Biochemist: The target is the regulatory protein RecX from Actinomycetaceae.

Target sequence: MGGQAAPPRSGGREPDREEWRERGRRIVIRQLSMMDRSRQQLSEAMERRDVPADVREEVLDHFTSIGLIDDAHFARALVRTRLSETGASRKAMCEELRRKGVDRGIVDAVIESVGDEAELEAAVAVAEKRLSRGGGDPRTLDRRVYAALARRGYPPETCSRALREAHERLLG

Starting minibinder sequence: MSEELRARIKNFSEEGRELVEEIFEIFAEGGMLSYERFRRLMNSLLAANGVPYEITEEDAEDLRRDLRR

Co-folded model of the target and the binder:
Amino acid sequence: MGGQAAPPRSGGREPDREEWRERGRRIVIRQLSMMDRSRQQLSEAMERRDVPADVREEVLDHFTSIGLIDDAHFARALVRTRLSETGASRKAMCEELRRKGVDRGIVDAVIESVGDEAELEAAVAVAEKRLSRGGGDPRTLDRRVYAALARRGYPPETCSRALREAHERLLG
Amino acid sequence: MSEELRARIKNFSEEGRELVEEIFEIFAEGGMLSYERFRRLMNSLLAANGVPYEITEEDAEDLRRDLRR
Repeated sequence: MGGQAAPPRSGGREPDREEWRERGRRIVIRQLSMMDRSRQQLSEAMERRDVPADVREEVLDHFTSIGLIDDAHFARALVRTRLSETGASRKAMCEELRRKGVDRGIVDAVIESVGDEAELEAAVAVAEKRLSRGGGDPRTLDRRVYAALARRGYPPETCSRALREAHERLLG
Repeated sequence: MSEELRARIKNFSEEGRELVEEIFEIFAEGGMLSYERFRRLMNSLLAANGVPYEITEEDAEDLRRDLRR
């Protein structure tokens, strides 16, 4: 078959199934070493490297069975990061986890472990930052900050409490 | 402790040793593979290979020093 591009390595032939399994395992372990990843993200990483679908599922199932792939761990790590570093609501984190392929049962359990107090504190941090950097008429600024909190998915009561508490903290 | 860990790894399956070597290579490069993540990955492989040992932070520090030499 003339014109077929060779791999950048020695062989010009197509990999057999065991070679694909080895490639898949290497892709997954390298990804997990660099960052926490969901099962879906790892499947996509292998797909981008042309690992056949049946091999991808075999590798994913095996690594899940031995605990290397763990969507509950991935979900907990994501929540920890989003709460502390970006000030995400439980609703926003739930949506992100679902987009990344985490099963509904796992998402529900992890999100429920985030208490009202932790979510409120995240919202307060966002509100405080926006109030300290905003300008203009105070009533207009309050409305803008409230709207920004609401867009992040915080419940209305949380938005109101966060705004009040942020004002209190800025007064000293 | 690094020497004891290596002795236990010799008894892993061929796949287990392959995966450990990949993790070690990345861990030696530094920066991207934290001690916490290294321990989690290695402890999963140890458990999967029937080894009742968990990597301590000191183990990870000693091993990284040895690998970077």

Structural biologist: Every structure and binding effect we discuss is computed, not measured.

Biochemist: What happens with L33V and R40H?

Structural biologist: The pair is predicted to be strongly deleterious. In helix 3, binder Arg40 lies against target His73 and hydrogen-bonds to it, whereas the shorter histidine only grazes target His73 and Asp36. In the binder's loop, Leu33 rests on target Ser33; valine makes a backbone hydrogen bond there and touches target Met34. Losing arginine's reach may be costly, but the two effects cannot be separated.

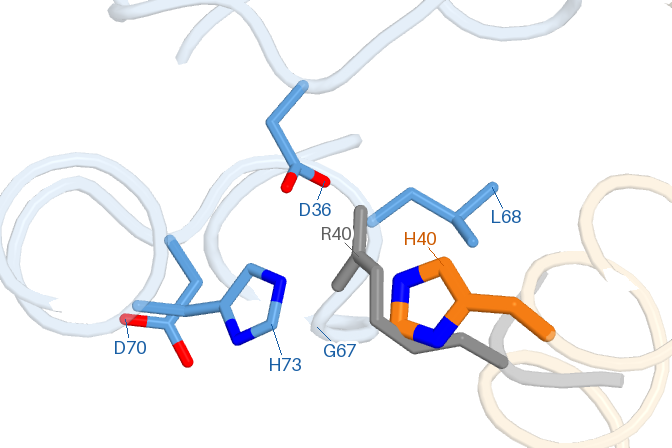
R40H near target Asp36 and His73, with the old side chain gray, the new one orange and target residues blue. Dashes in these pictures mark polar contacts in a single prediction; the text counts only contacts that most of the models share.

Biochemist: What about R40Q with S44W?

Structural biologist: That variant is far inferior to the starting design by the score. Originally, binder Arg40 meets target His73 and binder Ser44 meets target Leu68. The variant cannot be placed reliably, so crowding by the bulky tryptophan is only a guess.

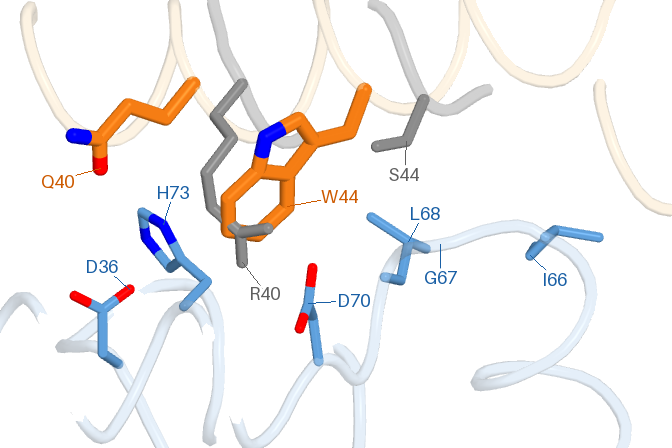
S44W and R40Q, with target residues including Leu68, Asp70 and His73.

Biochemist: And R37E with A48E, both in helix 3?

Structural biologist: They are expected to hurt badly. Binder Arg37 normally forms a salt bridge with target Asp36 and lies along target Ser33 and Met35, while binder Ala48 touches target Ile66. The new arrangement is uncertain, but placing one carboxylate near an aspartate and another against a hydrophobic residue is plausibly unfavorable.

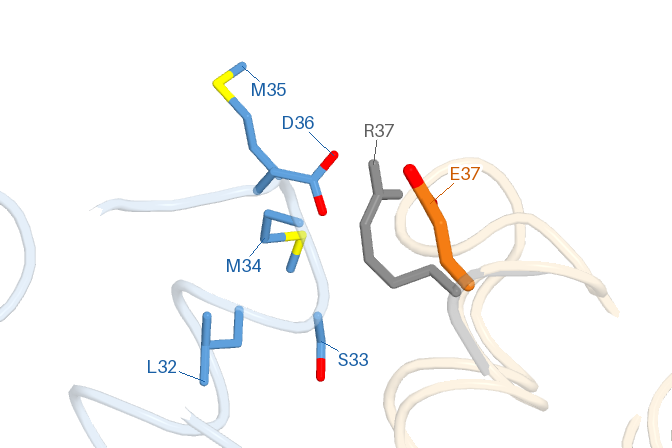
R37E laid onto the earlier design's pose, near target Ser33, Met35 and Asp36.

Biochemist: How do E22Q and R37H fare?

Structural biologist: They underperform in silico. In helix 2, binder Glu22 forms a salt bridge with target Arg30; glutamine gives that up and hydrogen-bonds to the backbone of target Arg26. Binder His37 likewise trades the bridge to target Asp36 for a hydrogen bond to the backbone of target Ser33. Neutral hydrogen bonds seem poor replacements for these charge pairs, even with new salt bridges forming elsewhere.

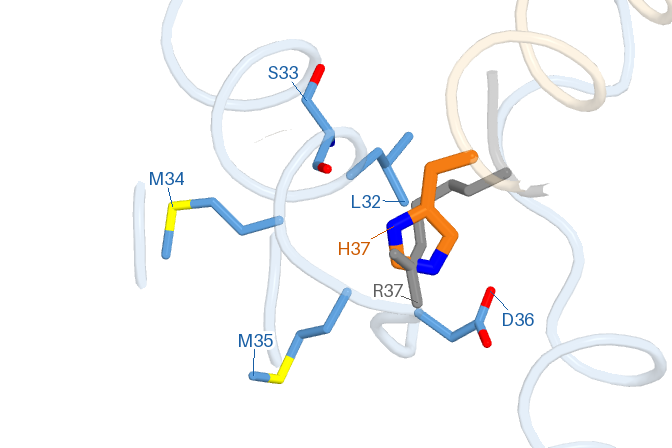
R37H beside target Ser33, Met35 and Asp36.

Biochemist: Suppose R37H comes with E22R instead.

Structural biologist: This is predicted to be strongly deleterious against the starting design, and no dependable binding geometry emerges. It differs from the previous variant only at binder position 22, so arginine appears worse there than glutamine. Repulsion from target Arg26 and Arg30, which the original glutamate touches, is a likely reason.

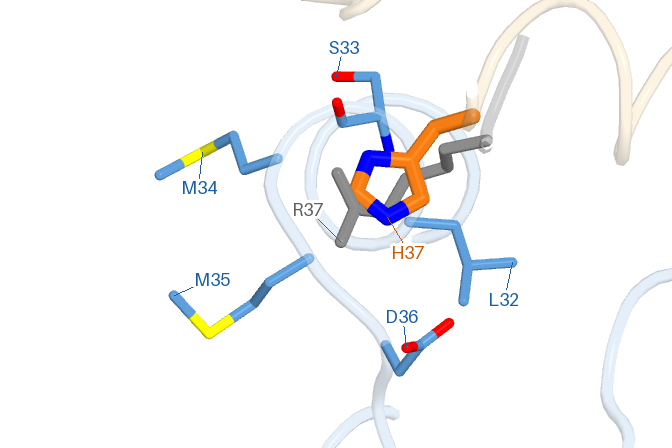
R37H with the target stretch from Leu32 to Asp36.

Biochemist: What do L33E and R37Q do?

Structural biologist: They are expected to hurt. Binder Leu33 touches target Ser33, but glutamate finds no lasting partner. Binder Gln37 hydrogen-bonds to target Asp36 and the backbone of target Leu32, without arginine's charge. Binder Arg40 takes up a salt bridge with that aspartate and loses its hydrogen bond to target His73, an exchange that apparently fails to compensate.

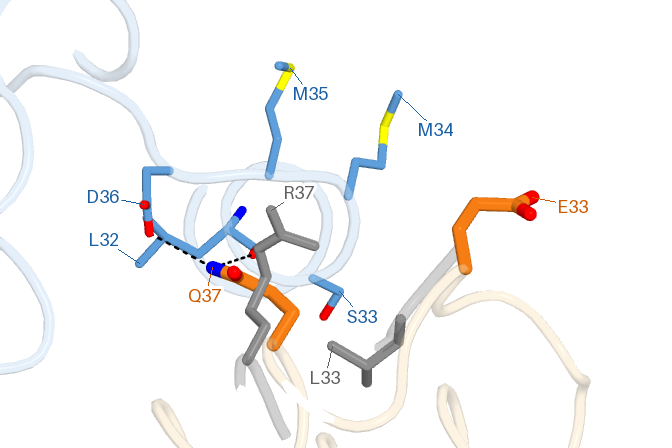
R37Q and L33E near target Leu32, Ser33 and Asp36.

Biochemist: What about L19I with S44I?

Structural biologist: This variant outperforms the starting design in silico and becomes the running best, so both substitutions carry forward. Binder Ile19 sits against target Ile29 and Phe63, as leucine does. Binder Ile44 keeps serine's contact with target Leu68 and extends to target Gly67, plausibly covering that nonpolar patch better, though neither substitution is tested alone. Binder Glu29 also gains a salt bridge to target Arg30, but that appears in inferior variants too.

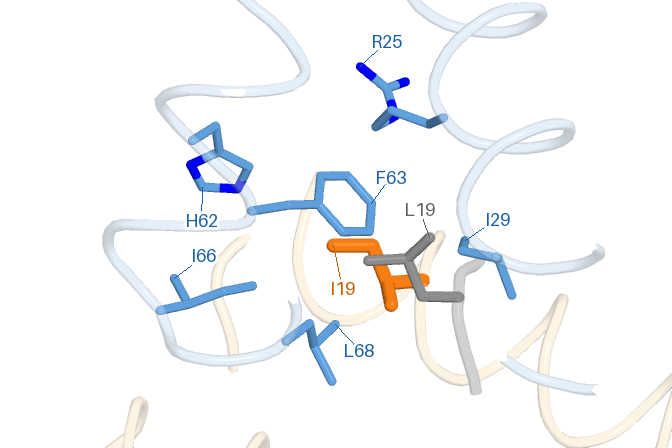
L19I among target Arg25, Ile29 and Phe63.

Biochemist: From there, what do I23S and I44L give?

Structural biologist: A variant far inferior to the running best by the score. Binder Leu44 retains target Leu68 but loses target Gly67. Binder position 23 only skims target Ile29 with either side chain, while binder Glu22 shifts from target Arg30 toward target Arg25 and the like-charged target Glu22. The small local changes hardly explain so large a drop; serine may remove hydrophobic support that positions helix 2.

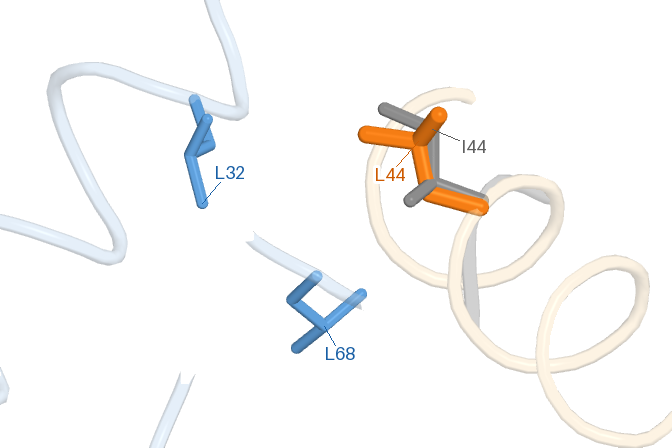
I44L near target Leu32 and Leu68, with the old binder laid onto the new pose.

Biochemist: How does I26N with R37Y compare?

Structural biologist: It is predicted to be deleterious. In helix 2, binder Asn26 keeps isoleucine's contacts with target Arg30 and Ser33 and adds a hydrogen bond to that serine. Binder Tyr37 spreads over target Ser33, Met34 and Met35 but cannot form arginine's salt bridge to target Asp36. The bridge from binder Glu22 to target Arg30 also goes, so lost charge pairs may again outweigh added contacts.

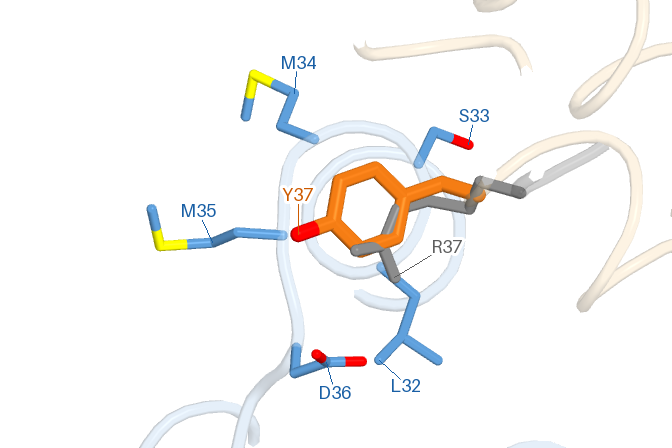
R37Y beside target Ser33, Met34, Met35 and Asp36.

Biochemist: And E29R with A48I?

Structural biologist: They underperform severely in silico. Binder Glu29 pairs with target Arg30, so arginine replaces an attraction with neighboring positive charges. Binder Ile48 touches target Ile66 as alanine does, but binder Leu41 and Leu45 both lose target Leu68. Repulsion, extra bulk displacing helix 3, or both could be responsible.

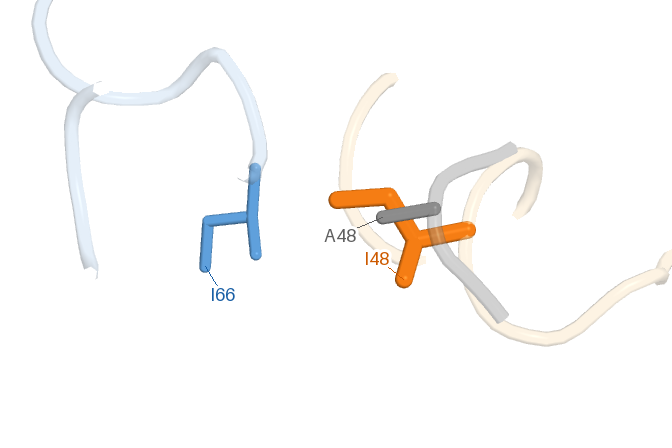
A48I next to target Ile66.

Biochemist: What comes of G16D and I23L, both in helix 2?

Structural biologist: They are predicted to be beneficial, and both join the running best. Binder Gly16 has no consistent partner, whereas aspartate hydrogen-bonds to target His62. Binder Leu23 settles against target Ile29, which isoleucine only brushes, and binder Ile19 gains contact with target Arg25. The new hydrogen bond and the closer hydrophobic fit could each contribute.

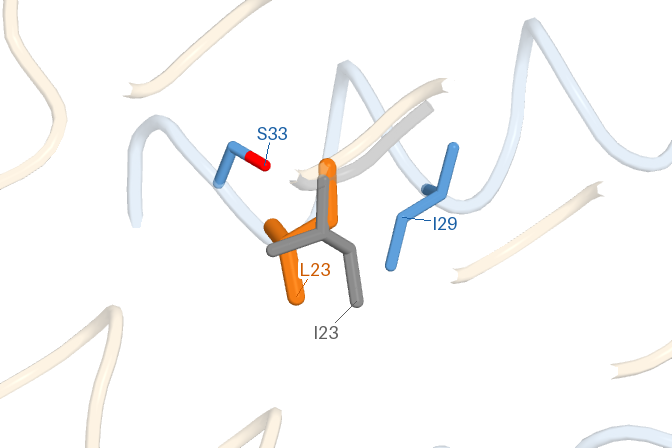
I23L near target Ile29 and Ser33.

Biochemist: What about E15F with E18D?

Structural biologist: That pair is predicted to be neutral, so the running best stays. Binder Glu15 lies against target Arg25, and phenylalanine additionally reaches target Arg21, His62 and Phe63. The shorter binder Asp18 still touches target Arg25 but loses glutamate's salt bridge to it, along with its closeness to the like-charged target Glu22. Gains and losses may simply cancel.

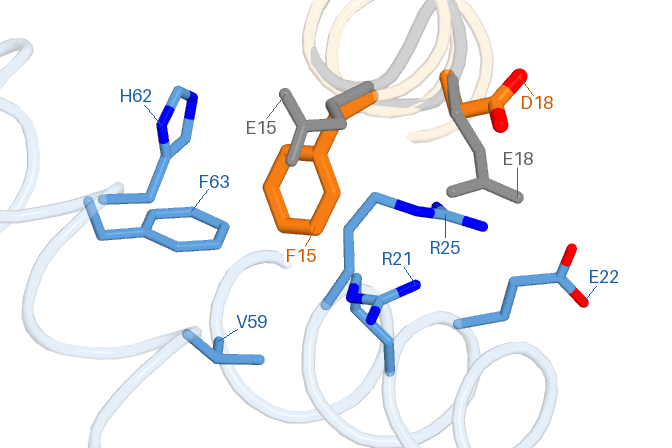
E15F and E18D among target Arg21, Glu22, Arg25, His62 and Phe63.

Biochemist: How do E18Q and L45Y fare?

Structural biologist: They are expected to hurt considerably. Binder Gln18 loses the salt bridge to target Arg25 and scarcely reaches it. In helix 3, binder Tyr45 adds target Ile66 to leucine's contact with target Leu68. Meanwhile, binder Asp16 loses its hydrogen bond, and binder Glu22 no longer lies against target Ile29 and Arg30. Since the previous variant tolerates losing the same bridge, the bulky tyrosine is a suspect, though Phe15 may compensate in that binder.

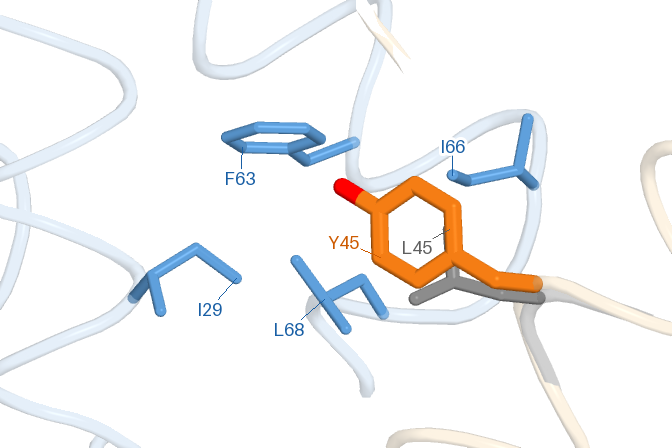
L45Y near target Phe63, Ile66 and Leu68.

Biochemist: And E15Q with L23W?

Structural biologist: This variant is inferior by the score. Binder Gln15 touches target His62 instead of Arg25. Binder Trp23 keeps target Ile29, reaches target Leu68 and hydrogen-bonds to target Ser33. However, binder Ile19, Glu22 and Ile26 lose packing against target Arg25, Arg30 and Ser33, respectively, suggesting that the large ring gains contacts at its neighbors' expense.

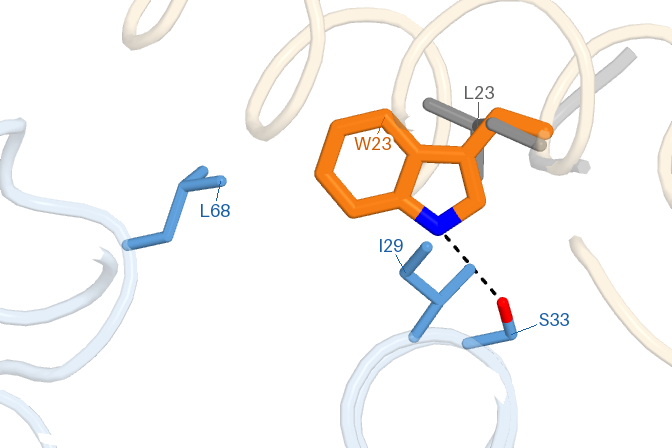
L23W with target Ile29, Ser33 and Leu68.

Biochemist: What do L41F and L45F do?

Structural biologist: They underperform the running best in silico. Both helix 3 leucines rest on target Leu68. The phenylalanines keep that contact, with binder Phe41 adding target Leu32 and binder Phe45 adding target Phe63 and Ile66. Yet binder Glu22 loses packing against target Ile29 and Arg30, as in the L45Y variant, so aromatic bulk here may disturb the seating of helix 2.

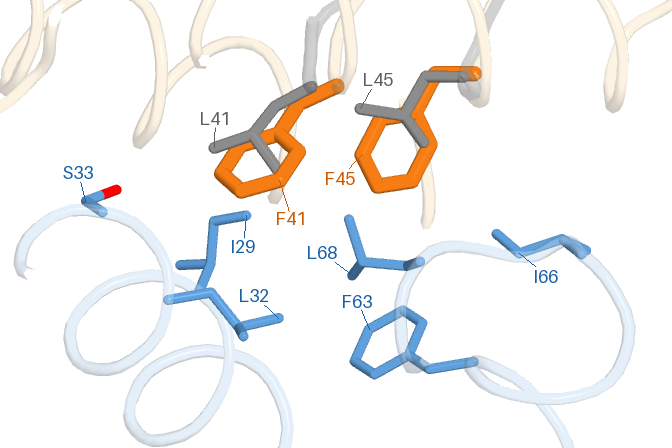
L41F and L45F among target Leu32, Phe63, Ile66 and Leu68.

Biochemist: Which design comes out best overall?

Structural biologist: The one carrying G16D, L19I, I23L and S44I. It is far superior to the starting design by the score, and its interface is predicted with confidence.

Final sequence: MSEELRARIKNFSEEDREIVEELFEIFAEGGMLSYERFRRLMNILLAANGVPYEITEEDAEDLRRDLRR

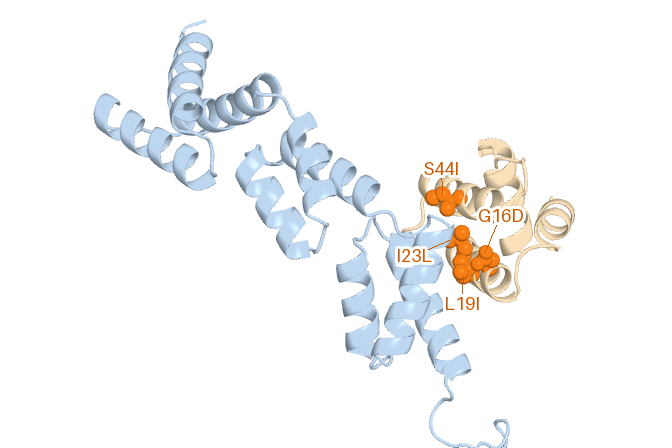
The whole final complex, with the target pale blue, the binder pale orange and the side chains that differ from the start as orange spheres.

Biochemist: So what does this target want from a binder?

Structural biologist: The predictions favor medium-sized aliphatic side chains bordered by complementary charges. On helix 2, binder Ile19 and Leu23 cover target Ile29, with the former also meeting target Phe63, and binder Ile26 lies against target Arg30 and Ser33. On helix 3, binder Leu41, Ile44 and Leu45 gather around target Leu68, while the small binder Ala48 meets target Ile66. Binder Leu33 contributes from the loop.

Around these, they favor acidic binder residues: Glu18 facing target Arg25, Glu22 facing target Arg26 and Arg30, Glu29 facing target Arg30, and Asp16 hydrogen-bonding to target His62. Binder Arg37 and Arg40 supply long, basic side chains for target Asp36 and His73, and every variant replacing either one underperforms.

The predictions disfavor reversing charges at binder positions 22, 29 and 37, making positions 23, 26 or 33 polar, and putting aromatic rings at 23, 41, 44 or 45, even where the rings touch more of the target. Because the substitutions come in pairs, these preferences for individual positions remain inferences.